A nanobody against a phage tail tape measure chaperone

The starting design is a nanobody that sits across a mostly helical face of a tail tape measure chaperone protein from Caudoviricetes. Structures and binding outcomes alike are a prediction model's plausible guesses, not measurements.

Target: MKKQTKSFSIDLIIDGKKRKFTKKGVKVKTMRSILKYYRDMEEMTEAMARGEKVDDLAVLDSMIVLLVEIFEMPEVTFEAIENSIELEDISTILENILGTIMGVDESKEA

Starting nanobody: EVQLVESGGGLVQPGGSLTLSCAASGFTFSLSFMAWYRQAPGKKRELVAGVLGMRFTYYMDSVKGRFTISRDNAKNSVYLQMNSLRAEDTAVYYCAAKELFSEDNDKLYWGQGTLVTVSS

The two are predicted to dock like this:
């Protein structure tokens, strides 16, 4: 095919130890999850634009759930992500992974 | 202390272009909803465009296709590219921010505004 599949990774703390989980490529099911995430976040953004209160937890949970769905590994759980990743980093980590999957160059803003 | 400082306003002819910039400090920028509002004389302040994270944008209908909001988290800055400007775009433009996961997550922070005048 015409696109090059690249690997992507997440670092988690499992049983007090830092572990790296690496995946290459995604299934159709995973792409469906990504597109649902985009739709949900667009709706939240529109709600914020209308001045409606948006649940911050829903924003955070959507990012964590998507990471779980992207990796599809027993060790990459909601709780492991919550306990391993700093709040200020999670958006950047997810966007870098999505950029790799979707083929968008995230370095352009640097 | 939260600060939002706009720049880039000025006088432009109809059909022209202008880029507004907003430098932000005093909050976690990557976890914020950033927006541009505008207020024309005698009118209520209205949301022009907003962005959540790196890619989730909103535009009011009258500016869709003409205006582009963007942000640069490394520079703590948000931008509004305004193309095909019209007389009705004349207003004071305000940068606004909503910080997520703060004690007062319903509060909008406001800049001082920058005047955009579209006139022949």
């Amino acid at each position: 095919m015409k696109k090059q599949t690249k690997s992507f990774s997440i670092d988690l703390i499992i049983d007090g130890k830092k572990r790296k989980f690496t995946k290459k490529g995604v299934k159709v099911k995973t792409m469906r999850s990504i597109l649902k995430y985009y739709r949900d976040m667009e709706e939240m953004t529109e709600a914020m634009a209308r001045g409606e209160k948006v649940d911050d937890l829903a924003v955070l949970d959507s990012m964590i759930v998507l990471l779980v769905e992207i990796f599809e590994m027993p060790e990459v759980t909601f709780e492991a992500i919550e306990n391993s990743i700093e709040l200020e980093d999670i958006s950047t980590i997810l966007e870098n992974i999505l950029g790799t999957i979707m083929g968008v160059d995230e370095s352009k803003e640097a | 202390e939260v600060q939002l400082v706009e720049s880039g306003g000025g006088l432009v002819q109809p059909g022209g272009s202008l880029t507004l910039s907003c430098a932000a400090s005093g909050f976690t920028f990557s976890l914020s909803f950033m927006a541009w509002y505008r207020q024309a004389p005698g009118k209520k302040r209205e949301l022009v465009a907003g962005v959540l994270g790196m890619r989730f944008t909103y535009y009011m209908d009258s500016v869709k296709g003409r205006f582009t909001i963007s942000r640069d988290n490394a520079k703590n800055s948000v931008y509004l590219q305004m193309n095909s400007l019209r007389a009705e775009d004349t207003a004071v433009y305000y940068c606004a921010a909503k910080e997520l996961f703060s004690e007062d997550n319903d509060k909008l922070y406001w800049g001082q505004g920058t005047l955009v005048t579209v006139s022949s």

Numbering is sequential along each chain. In CDR1, L31 rests on target L87, and F33 covers target T45, M48 and A49. In CDR2, L52, F56 and Y58 line the target helix from Y37 to A49, while R55 forms a salt bridge with target E95. In CDR3, L100, F101 and N105 gather around target D56.

Trial 1. With T28I and N105S, the nanobody is predicted to bind more tightly. T28 only grazed target E88, whereas isoleucine lies against both L87 and E88, plausibly burying more nonpolar surface. S105 gives up a hydrogen bond to target D56. Their separate effects are unknown, and both enter the working design.

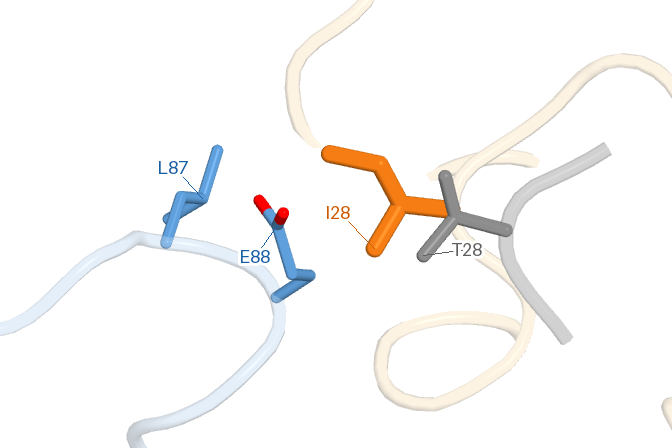
T28I beside target L87 and E88, with the old side chain gray, the new one orange and target residues blue. Only one of the repeated predictions is pictured each time, with dashes for its possible hydrogen bonds; the description keeps to bonds found in a majority of the models.

Trial 2. F56L with K98R is predicted to bind far more weakly. F56 spans target Y37, Y38, M41, E42 and T45, but leucine reaches only Y38 and M41. R98 gains target M48 and a hydrogen bond to the E52 backbone, so the missing ring is the likelier cause.

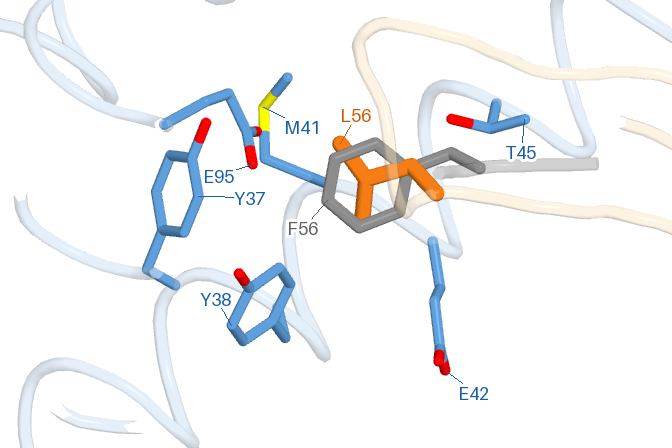
F56L near target Y37, Y38, M41, E42 and T45.

Trial 3. T57A and S102H leave predicted binding about the same and are not kept. Alanine loses a faint contact with target T45, and histidine skims target D56 as serine did. Both positions appear peripheral.

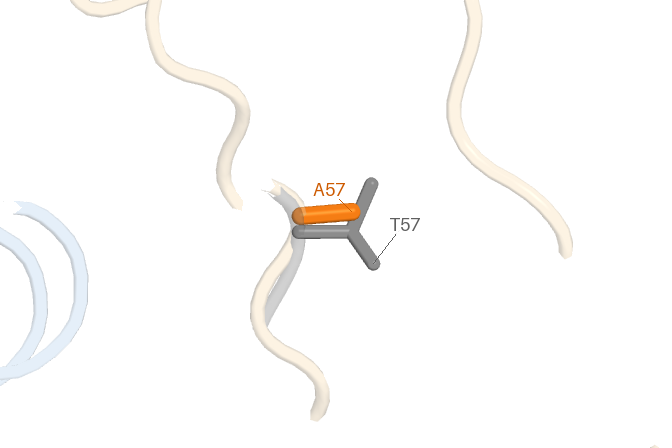
T57A, with no target residue close enough to draw.

Trial 4. L52Y and S102R give a variant predicted to bind more weakly. Tyrosine keeps target T45 and M48 but trades M41 for M44, while position 102 stays marginal. A bulky ring may fit this stretch of helix less well than leucine.

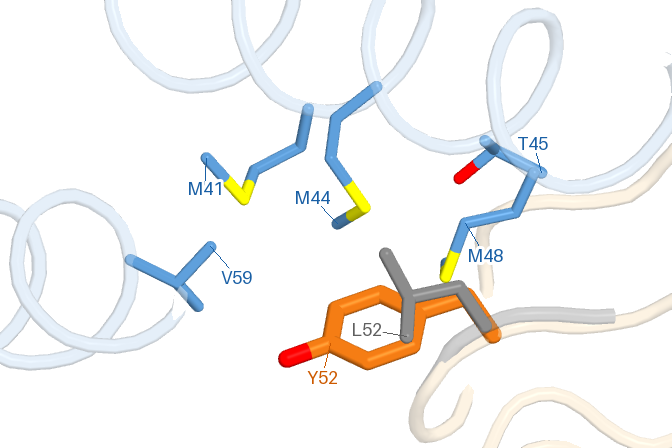
L52Y among target M41, M44, T45 and M48.

Trial 5. The pair L31D and S105R is predicted to bind more weakly. L31 touches target M63 and L87, and aspartate exchanges both for a hydrogen bond to target S91. R105 gains a salt bridge with target D56, apparently too little to offset a charge beside a nonpolar patch.

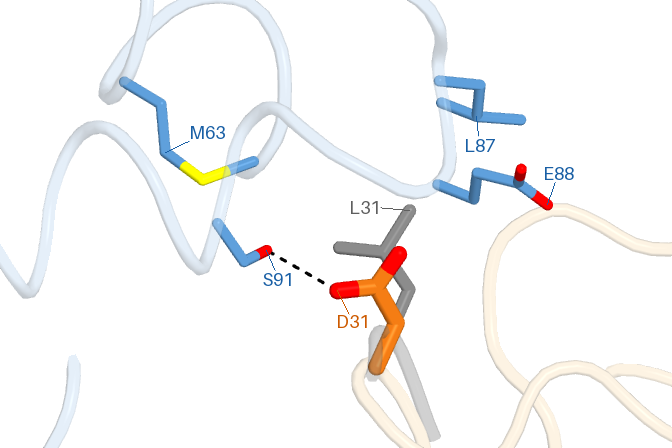
L31D near target M63, L87 and S91.

Trial 6. With L31Y and F33L, predicted binding is weaker. Y31 hydrogen-bonds to the backbone of target L87 but leaves M63, while L33 retains target M48 and A49. Binder I28, F56 and Y58 each lose contact, suggesting that the nanobody shifts unfavorably despite new hydrogen bonds elsewhere.

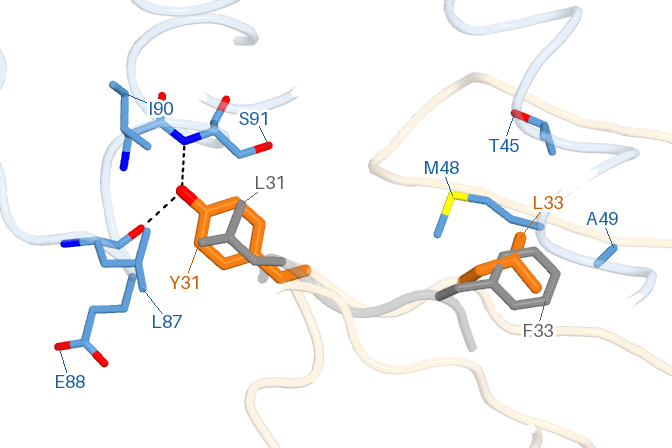
L31Y and F33L with target M48, A49, L87, E88 and S91.

Trial 7. I28T with F101L makes little predicted difference and is not carried forward. Both positions let go of target L87, but L101 keeps target L57 and L60 and the backbone hydrogen bond to D56. Leucine seems able to do most of this ring's work.

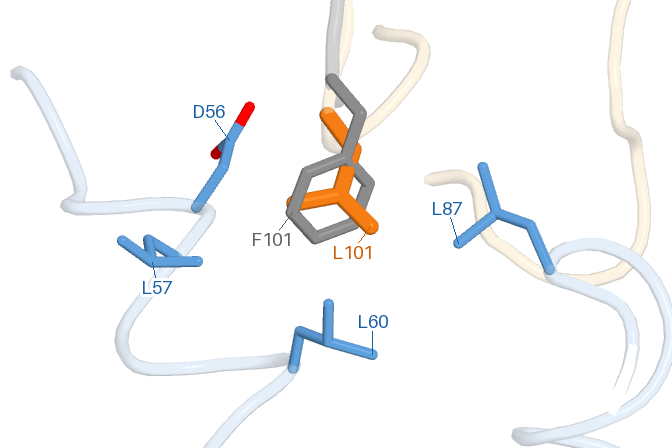
F101L beside target D56, L57, L60 and L87.

Trial 8. Carrying F56E and S105T, the nanobody is predicted to bind more weakly. Glutamate loses target Y37 and Y38 and brings negative charge next to target E42, probably a poor match. T105 makes no steady contact, and binder R55 loses its salt bridge.

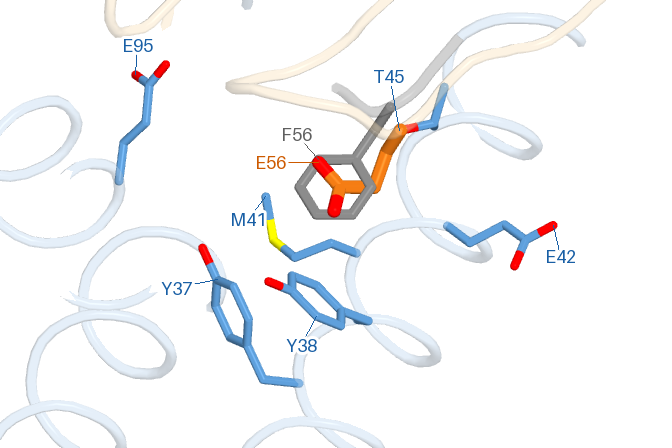
F56E near target Y37, Y38, M41, E42 and T45.

Trial 9. M54K and D106W weaken predicted binding. Methionine lay against target E95, but lysine finds no steady partner despite its complementary charge. W106 still touches target K53 but cannot form aspartate's salt bridge. Either loss could be responsible.

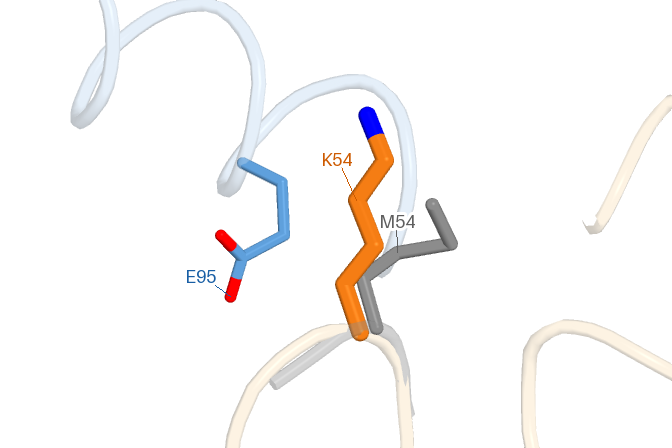
M54K beside target E95.

Trial 10. The S30V and L31V variant is predicted to bind more weakly. V30 lacks the hydroxyl that bonded to the backbone of target E88, and the shorter V31 keeps target L87 without reaching M63. Binder I28 also loses target E88.

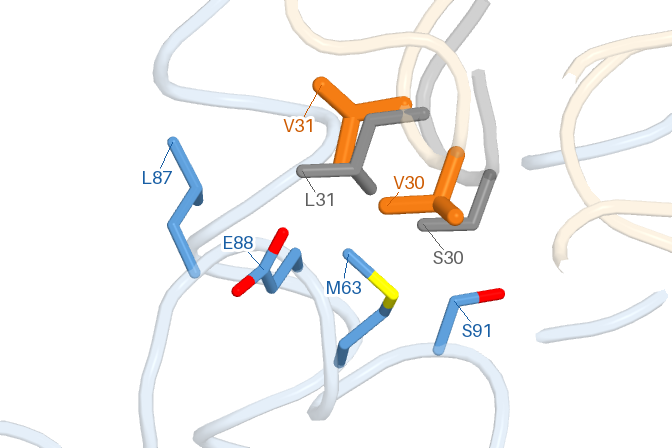
S30V and L31V with target M63, L87, E88 and S91.

Trial 11. F56M with S105N is predicted to bind far more weakly. Methionine keeps most of the ring's partners but not target Y37. Nearby, binder L52 loses target M41, and binder R55 loses target Y38 and its salt bridge. N105 regains a hydrogen bond to target D56, which apparently cannot compensate for a loosened CDR2.

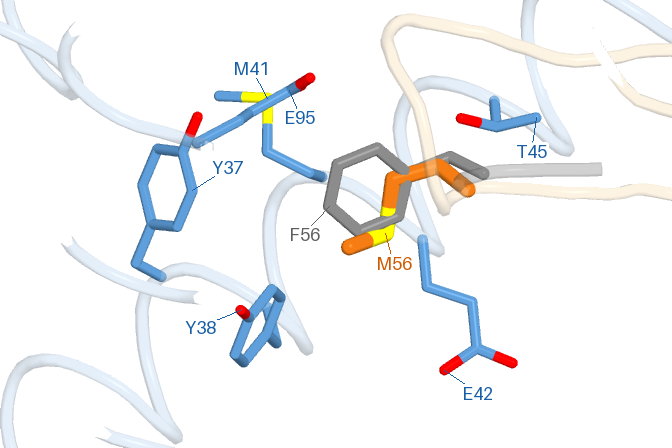
F56M near target Y37, Y38, M41 and E95.

Trial 12. For L52Q and Y58F, the prediction is weaker binding. Glutamine retains target T45 and M48 but loses M41, while F58 meets target A49 as tyrosine did. This points tentatively to the polar amide in a methionine-lined site.

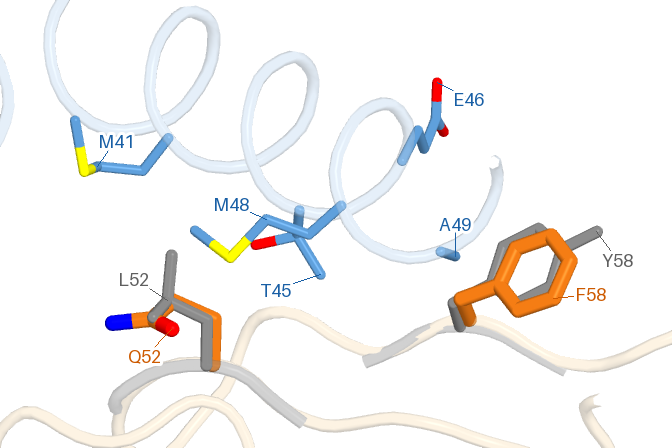
L52Q and Y58F along target M41, T45, E46, M48 and A49.

Trial 13. With M54H and R55I, the nanobody is predicted to bind more weakly. H54 gains a hydrogen bond to target E95, but I55 keeps only target Y38 and forfeits the salt bridge to E95. The charge pair may be worth more than its replacement.

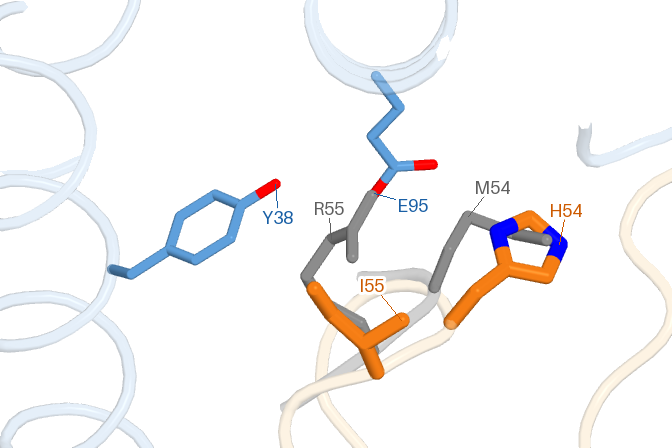
M54H and R55I beside target Y38 and E95.

Trial 14. S30H and L31H make predicted binding far weaker. H30 preserves the hydrogen bond to the backbone of target E88, and H31 adds one to that of L87 but loses target M63. Binder L100 also loses target V59. The contacts do not explain so large a drop.

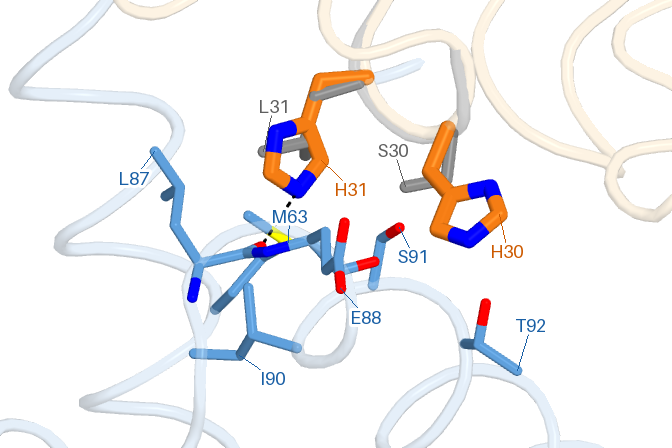
S30H and L31H near target M63, L87, E88 and S91.

Trial 15. The combination of I28H and F56H is predicted to bind far more weakly. H28 loses target L87, and H56 loses target Y37 and E42. Since position 28 shed the same contact with little effect in trial 7, the smaller, more polar ring at 56 is the main suspect.

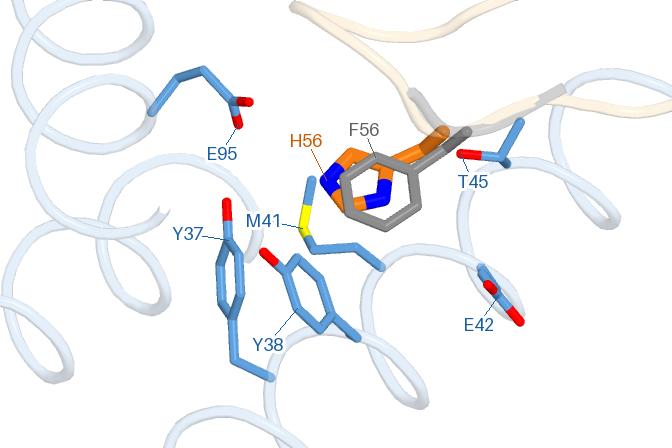
F56H near target Y37, Y38, M41, E42 and T45.

Trial 16. Y58H with K98R is predicted to bind more tightly. Histidine keeps target A49 and adds a hydrogen bond to E46. Where lysine only brushed target E52 and V54, arginine lies against M48 and bonds to the E52 backbone. Either may contribute, and both join the working design.

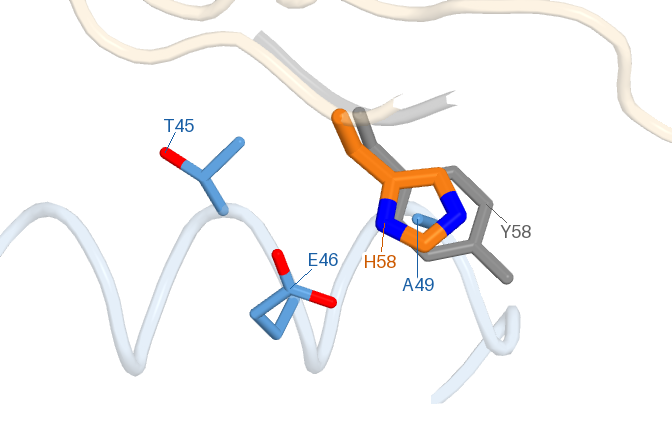
Y58H beside target T45, E46 and A49.

Trial 17. With G53L and E99P, the nanobody is predicted to bind more tightly. Glycine had no steady contact, whereas leucine reaches target M41 and M63, plausibly filling a nonpolar gap. P99 hardly meets the target but may stiffen CDR3, and it removes a negative charge near target D56. Binder R98 trades its bond to target E52 for a salt bridge with D56. The working design takes both edits.

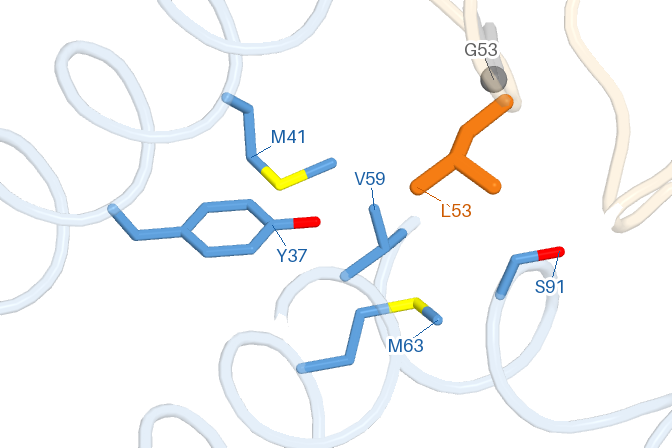
G53L among target Y37, M41, V59 and M63.

Trial 18. H58Y and F101H yield a variant predicted to bind more weakly. Y58 still touches target E46 and A49 but loses the hydrogen bond. H101 gives up target D56, L57 and L60, backbone hydrogen bond included, which looks like the greater loss.

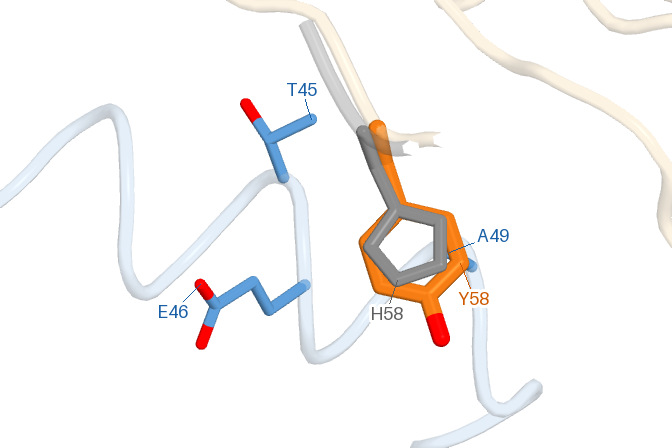
H58Y beside target T45, E46 and A49.

Trial 19. L31T with L52K is predicted to bind far more weakly. Threonine only grazes target L87, and lysine exchanges target M41 for V59. Binder L53 loses both target methionines, suggesting that the neighboring charge disrupts the nonpolar center.

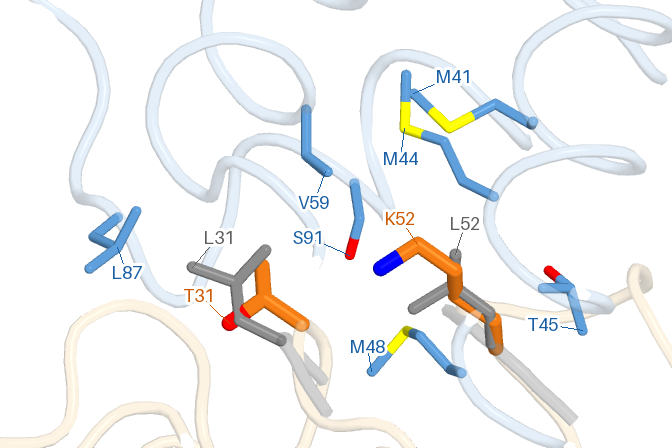
L31T and L52K with target M41, T45, M48, V59 and L87.

The best design is that of trial 17, carrying T28I, G53L, Y58H, K98R, E99P and N105S. It is predicted to bind far more tightly than the start, with a confidently modelled interface.

Final nanobody: EVQLVESGGGLVQPGGSLTLSCAASGFIFSLSFMAWYRQAPGKKRELVAGVLLMRFTHYMDSVKGRFTISRDNAKNSVYLQMNSLRAEDTAVYYCAARPLFSEDSDKLYWGQGTLVTVSS

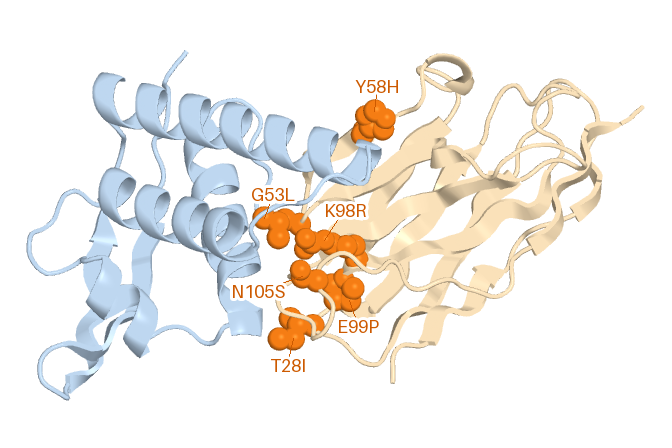
The final complex, with the target pale blue, the binder pale orange and side chains that differ from the start as orange spheres.

The predictions favor a nonpolar CDR2 center, with L52, L53 and F56 covering target Y37, Y38, M41, T45, M48 and M63. On either side they favor leucine at binder position 31 against target L87, and phenylalanine or perhaps leucine at 101 against target L57 and L60. Around these lie matched polar groups: binder S30 to the target E88 backbone, H58 to target E46, R55 to target E95 and R98 to target D56. Because edits came in pairs, each single-position preference is an inference.

The changes to avoid, by these predictions, are replacing binder F56, putting polar, charged or bulkier side chains at 31 or 52, shortening L31 and giving up the R55 salt bridge. An added hydrogen bond seldom appears to repay lost nonpolar contact on this target.